Student: What is the target, and where does the binder sit on it?

Tutor: It is a DUF1344 domain-containing protein from Rhizobiaceae. The binder, a nanobody, lies against strands that mix acidic and hydrophobic side chains, and also meets the largely hydrophobic N-terminal segment. All the structures and binding effects here come from computation rather than measurement.

Student: The target sequence is: MRFVVATLLATASFLSPISGFAESADVEATIKKVDTANLVLTLDDGKTYQAPEEFNFDGLEAGVKVIVFYTEVDGKRVINDLDIVK

The starting nanobody is: QLQLQESGPGLVKPSETLSLTCTVSGGSINVRKLLWGWIRQPPGKGLEWIGHIDYDGNAEYEPSLENRVTISVDTSKNQFSLKLSSVTAADTAVYYCARLHRMLENLHRGQGTLVTVSS

Predicted starting complex, target first:
């Protein structure tokens, strides 16, 4: 944990994204729609978020407040991680 | 929208305790995968990790500071805090509170507050 935190602090001081690891963006919002067939979440911010294959949708339904960590890849918001806000 | 704001005295006498509070707005502390941390930057030096705490109160500290540092969280106020005891001039720095993700490169930090340790 400390090693990961120290690495993040050091890389945040650099201005170069050459490492190929994009910083994850995040959003805290309420789920409006879950599409498990297409692996898509729609949040009440009006945007869609693409879940990876084998994503676990347990506990995710309309009305649930979440924080979604994502990276934009080819115009899609790809979910890196998600947590329910209690 | 997410904002982290440091508050506390900017001047602390040697041997006393440095005490700072971070107020979190536009986001919730009560998220299992997030960590709430303190970092500092002494004059002319790089950033130094002090420690972090999760919303359940499980803290980790930089080993060289462990005996002098306490980080606390108050989820009801959406705040977390830093206490650093027995300060010396070496503890003069800009102090930042921060939100970190356990595994991902995702860092949010406040604007920072200068704390000077001086007689």
């Amino acid at each position: 944990m400390r090693f990961v935190v120290a690495t993040l602090l050091a890389t945040a001081s650099f201005l170069s994204p050459i490492s190929g690891f994009a910083e994850s963006a995040d959003v805290e919002a309420t789920i409006k729609k879950v599409d498990t067939a297409n692996l898509v979440l729609t949040l009440d911010d009006g945007k869609t978020y693409q879940a990876p294959e084998e994503f676990n949708f347990d506990g995710l339904e309309a009305g649930v407040k979440v924080i979604v960590f994502y990276t934009e890849v080819d115009g899609k918001r790809v979910i890196n991680d998600l947590d329910i806000v209690k | 929208q997410l904002q982290l704001q440091e508050s506390g005295p900017g001047l602390v006498k040697p041997s006393e305790t440095l005490s700072l509070t971070c107020t979190v707005s536009g986001g919730s502390i009560n998220v299992r995968k997030l960590l709430w941390g303190w970092i500092r930057q002494p004059p002319g030096k790089g950033l130094e990790w002090i420690g972090h705490i999760d919303y359940d109160g499980n803290a980790e500290y930089e080993p060289s500071l462990e005996n002098r540092v306490t980080i606390s969280v108050d989820t009801s106020k959406n705040q977390f805090s830093l206490k650093l005891s027995s300060v010396t001039a070496a503890d003069t720095a800009v102090y930042y509170c921060a939100r970190l993700h356990r595994m991902l490169e995702n860092l949010h930090r406040g604007q920072g507050t200068l704390v000077t340790v001086s007689s």

Numbering runs sequentially along each chain, without an antibody scheme. What does the first trial, His52Met in the binder's CDR2, do?

Tutor: Predicted binding is about unchanged, so the start remains the running best. Histidine rests against target Met1, while methionine only grazes target Val5. The histidine's contact seems to contribute little.

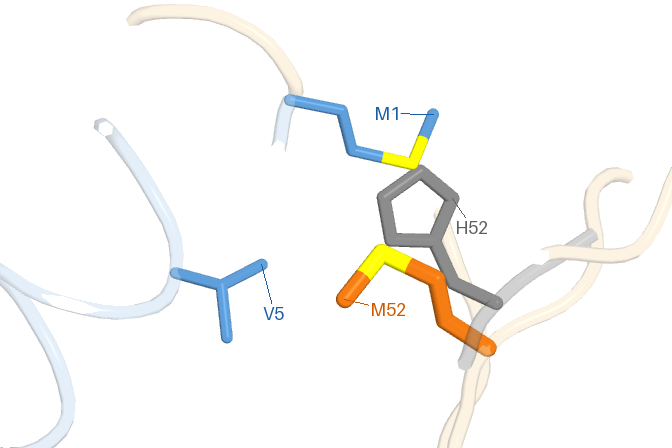
His52Met near target Met1 and Val5, with the old side chain gray, the new one orange and target residues blue. In every panel, a dashed line is a polar contact in that particular model; the text follows the consensus of the predictions, so the two can differ.

Student: And Asn30Ile, in CDR1?

Tutor: It comes out level and is not kept. Asparagine brushes target Val85 and Lys86, and isoleucine adds only a glancing touch of Ile84, probably burying too little surface to matter.

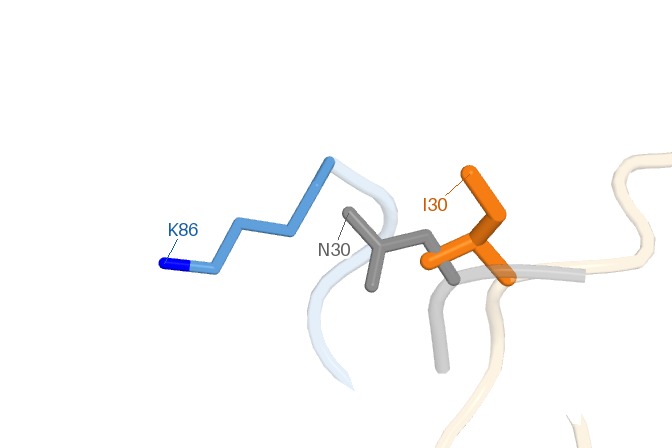
Asn30Ile beside target Lys86.

Student: What about Leu34Ile, in the same loop?

Tutor: The calculation strongly disfavors it. Leu34 sits against target Phe69, and the variant cannot be placed reliably on the target. Isoleucine is just as large but branches closer to the backbone, so shape may matter here as well as hydrophobicity.

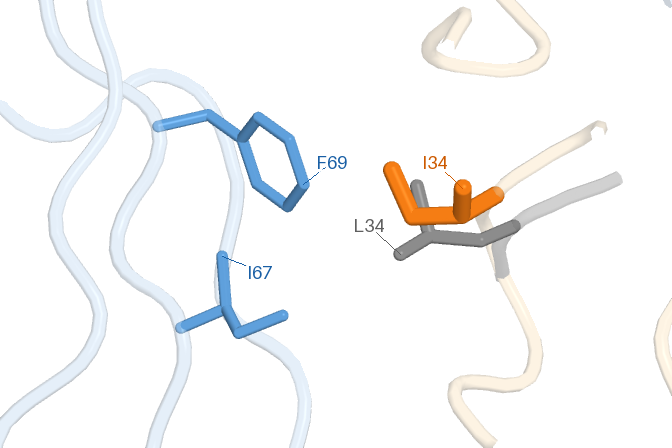
Leu34Ile with target Ile67 and Phe69.

Student: How does Glu105Gly, in CDR3, fare?

Tutor: It is predicted to bind more weakly. Glu105 touches target Leu8, and its backbone hydrogen-bonds to that of target Ser24. With glycine, no dependable binding arrangement emerges. Losing the side chain may cost packing and loosen the loop.

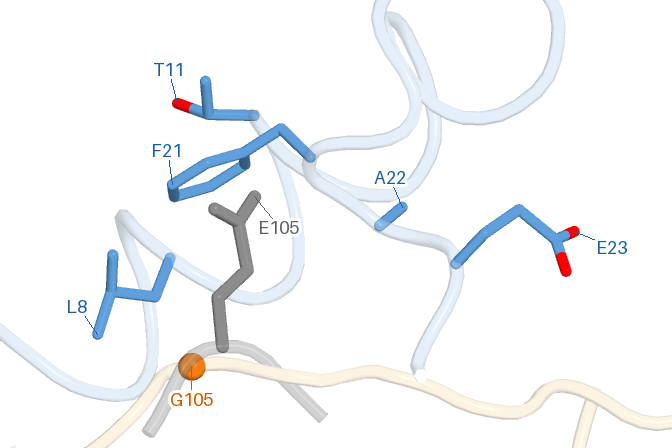
Glu105Gly with target Leu8, Thr11, Phe21, Ala22 and Glu23.

Student: And Glu105Asn?

Tutor: That comes out ahead in the prediction and becomes the running best. Asparagine keeps the backbone bond to target Ser24 and lies against Phe21 and Glu23 instead of Leu8. A neutral amide plausibly suits the neighborhood of acidic Glu23 better than another negative charge.

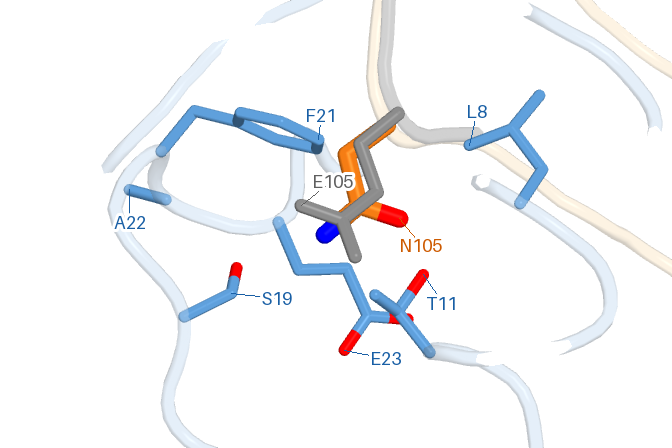
Glu105Asn with target Leu8, Phe21, Glu23 and nearby residues.

Student: What happens with Leu100Arg, also in CDR3?

Tutor: It is favored by the calculation and is carried forward with Asn105. In the previous running best, Leu100 has no consistent partner. Arginine hydrogen-bonds to target Ser13 and lies along Ser13 and Phe14, which suits a long chain with a polar tip.

The binder also shifts, bringing its Leu35 against target Phe14, and its framework residues Ile39 and Trp49 against target Leu15 and Thr11, respectively. Some of the gain may come from this wider fit to the helix.

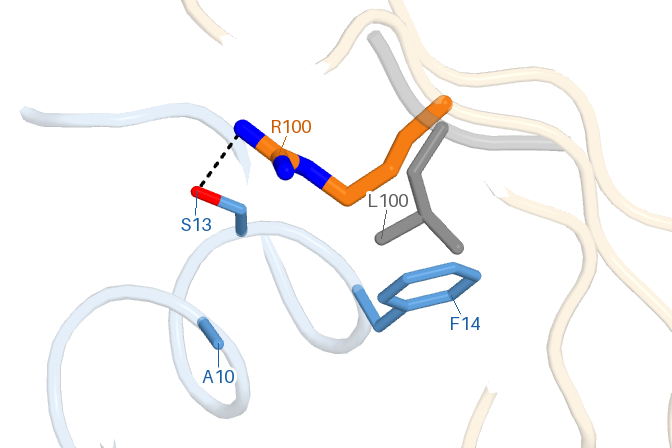
Leu100Arg with target Ala10, Ser13 and Phe14, the old binder superimposed on the new pose.

Student: What does Val31Ile do in CDR1?

Tutor: The prediction hardly moves, so valine stays. Both side chains contact target Ile67, and isoleucine exchanges Asp83 for Val85. Binder Ser28 also gains a side-chain hydrogen bond to target Glu28. Either branched hydrophobic residue appears to fit.

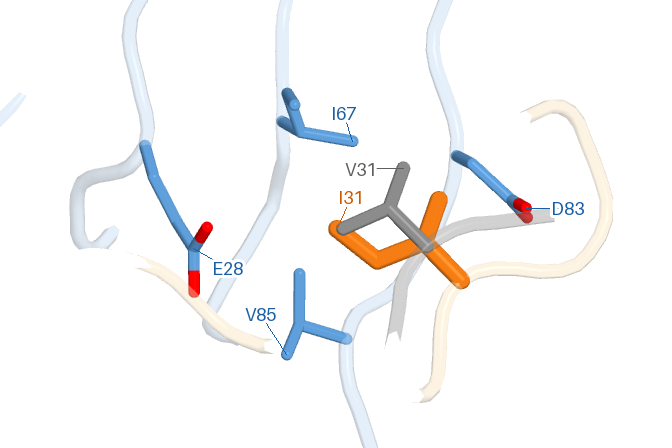
Val31Ile among target Glu28, Ile67, Asp83 and Val85.

Student: And Ser28Arg, earlier in that loop?

Tutor: It comes out behind in the prediction. The binder's backbone still bonds to target Glu28, and arginine adds contact with Val85, but it forms no salt bridge with the glutamate. These contacts do not explain the loss.

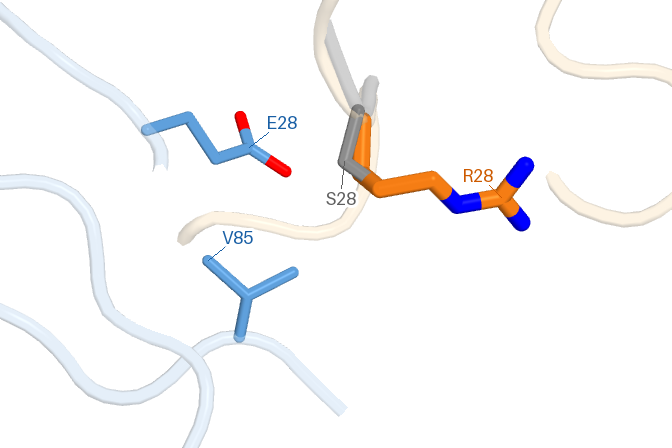
Ser28Arg with target Glu28 and Val85.

Student: Back in CDR3, what about Asn105Val?

Tutor: It is predicted to bind far more weakly. In the running best, Asn105 nestles against target Pro17, Ile18 and Glu23, hydrogen-bonds to the backbone of Ile18 and Phe21, and pairs its own backbone with Ser24. Valine holds no lasting contact, and binder Leu104 loses target Ser24.

New bonds from binder Ser28 to target Glu28, and from binder Asn106 to the backbone of target Ala25, do not compensate. This target loop seems to need a partner for its exposed backbone, which valine's side chain cannot be.

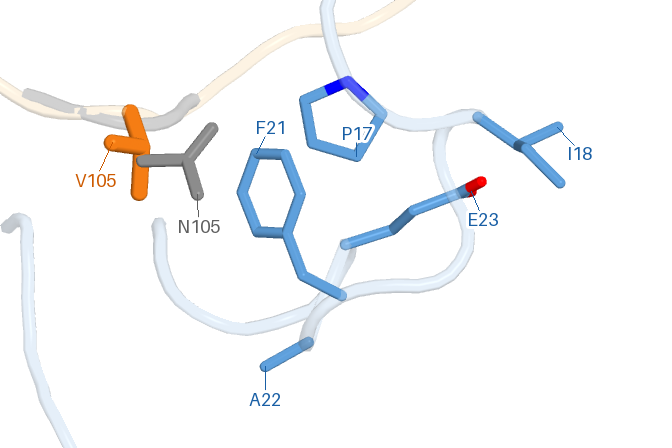
Asn105Val with target Pro17, Ile18, Phe21, Ala22 and Glu23.

Student: How does Arg99Phe, in the same CDR, compare?

Tutor: It falls far behind in the prediction. Arg99 makes a salt bridge with target Asp26, whereas the variant has no trustworthy placement. An uncharged ring cannot replace that pairing, which is a likely cause.

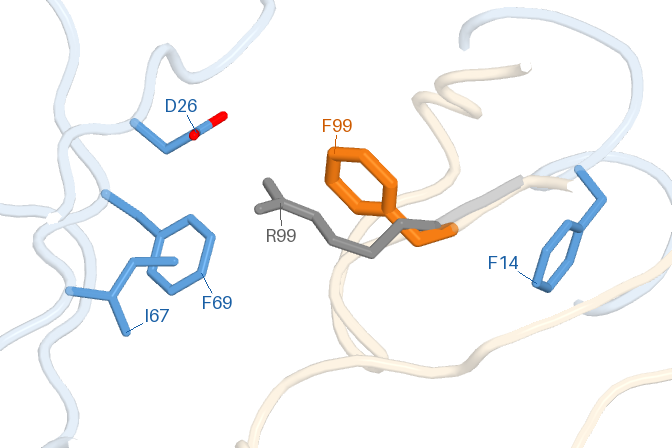
Arg99Phe laid onto the earlier design's pose, with target Phe14, Asp26, Ile67 and Phe69.

Student: And Arg100Lys, next door?

Tutor: The calculation rates the two alike, and arginine stays. Lysine keeps the packing against target Ser13 and Phe14 without the hydrogen bond to Ser13, while binder Ser28 gains its bond to target Glu28. A long, positive side chain may matter more than the bond to Ser13.

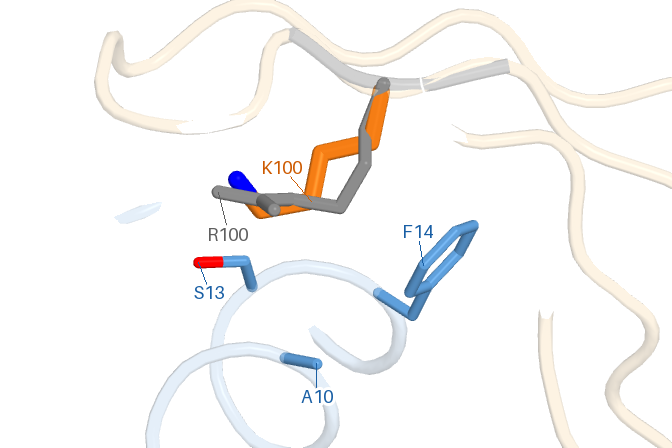
Arg100Lys with target Ala10, Ser13 and Phe14.

Student: What does the trial of Ser28Ile show?

Tutor: The substitution is disfavored by the calculation. Like arginine, isoleucine retains the backbone bond to target Glu28 and adds contact with Val85. Since two very different larger residues both lose, I infer a preference for a small one, perhaps because serine's hydroxyl can also reach that glutamate in some models.

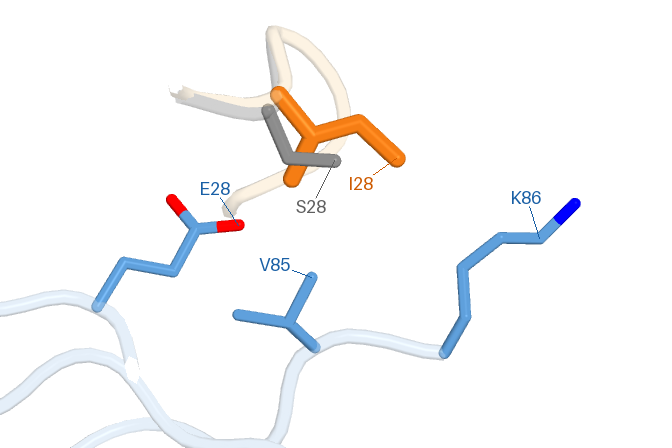
Ser28Ile with target Glu28, Val85 and Lys86.

Student: And Asn106Ile, in CDR3?

Tutor: This variant is predicted to bind much more weakly. Asn106 hydrogen-bonds to target Asp26 and the backbone of Ser24 while touching Phe69. Isoleucine touches Ser24 and Phe69 but makes neither bond.

Its neighbors suffer too: binder Leu104 loses target Ser24, and binder Asn105 loses target Pro17 and its bond to the Phe21 backbone. The bond from binder Ser28 to target Glu28 appears without rescuing the design. Asn106 probably helps hold this whole stretch in place.

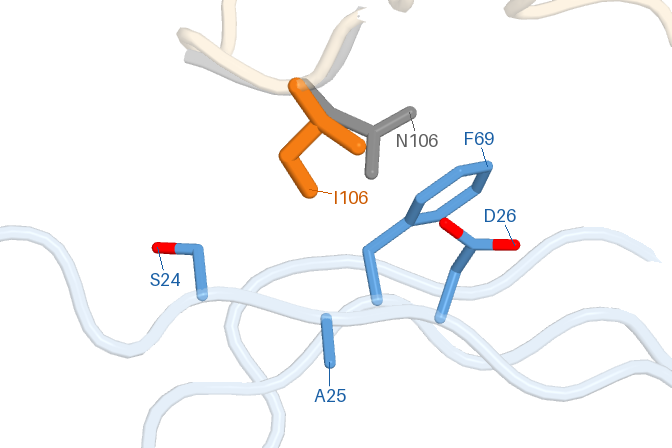
Asn106Ile with target Ser24, Ala25, Asp26 and Phe69.

Student: What about Arg32Tyr, in CDR1?

Tutor: It roughly ties in the prediction and is not kept. Either residue bonds to target Asp83 through its backbone, which may explain the tolerance. Elsewhere, binder Ser28 gains its bond to target Glu28, and binder Leu104 loses target Ser24.

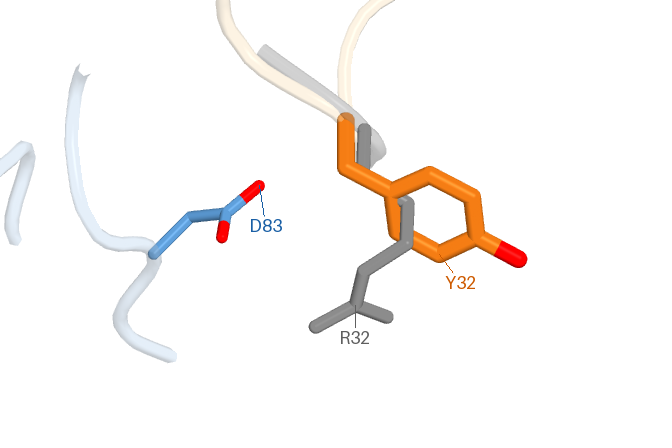
Arg32Tyr beside target Asp83.

Student: And Arg32Gly?

Tutor: It is predicted to bind more tightly and becomes the running best. The backbone bond to target Asp83 persists. Binder Asn30 now rests against target Lys86 and pairs backbones with it, and binder Ser28 gains its bond to target Glu28.

Glycine's flexibility may let CDR1 settle closer to the target's C-terminal end. The Ser28 bond also appears in level and losing variants, so it is unlikely to explain the gain alone.

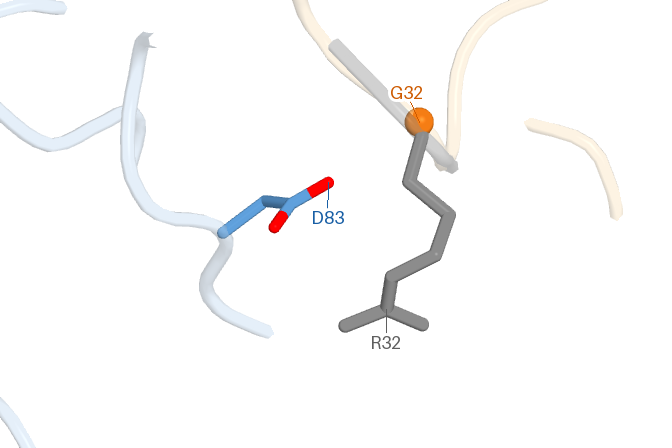
Arg32Gly beside target Asp83.

Student: How does Arg99Trp, in CDR3, fare?

Tutor: It is heavily disfavored by the calculation, so arginine stays. Tryptophan cannot supply the salt bridge to target Asp26, and as with phenylalanine, the binder's position becomes uncertain. Aromatic bulk seems a poor substitute for that charge.

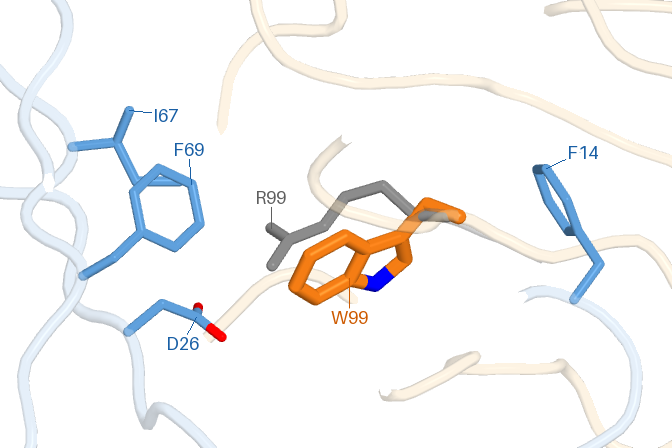
Arg99Trp laid onto the earlier design's pose, with target Phe14, Asp26, Ile67 and Phe69.

Student: Which design is best overall?

Tutor: The one carrying Glu105Asn, Leu100Arg and Arg32Gly. It comes out far ahead of the start in the prediction, although confidence in its modelled interface is only moderate.

Its sequence is: QLQLQESGPGLVKPSETLSLTCTVSGGSINVGKLLWGWIRQPPGKGLEWIGHIDYDGNAEYEPSLENRVTISVDTSKNQFSLKLSSVTAADTAVYYCARRHRMLNNLHRGQGTLVTVSS

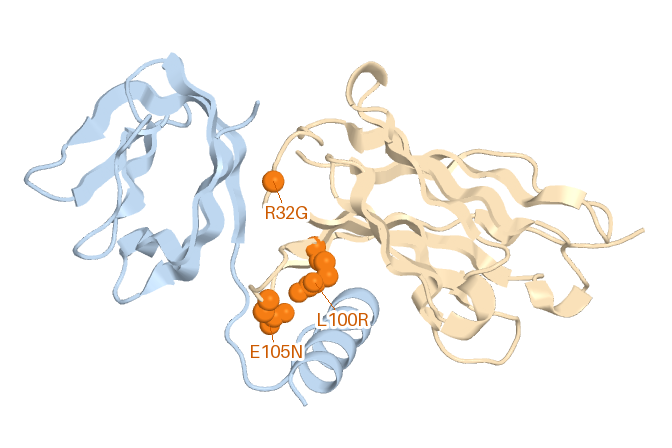
The whole final complex, with the target pale blue, the binder pale orange and side chains that differ from the start as orange spheres.

Student: So what does this target want from a binder?

Tutor: On the acidic strands, the predictions favor positive or hydrogen-bonding partners: binder Arg99, Asn106 and His108 at target Asp26, and binder Lys33 and His101 at target Asp81. Beside them, they favor leucine at binder position 34 against target Phe69, and valine or isoleucine at 31 against target Ile67.

The target's loop is best served by asparagine at binder position 105, and its helix by arginine or lysine at 100, supported by the binder's hydrophobic Leu35, Ile39 and Trp49. The roles of those supporting residues, and of Lys33, His101 and His108, rest on modelled contacts alone. In CDR1, the predictions favor small residues at 28 and 32, serine and glycine respectively, where the backbone makes hydrogen bonds.

They disfavor aromatic rings at binder position 99, branched hydrophobic residues at 105 or 106, glycine at 105, isoleucine at 34 and bulk at 28.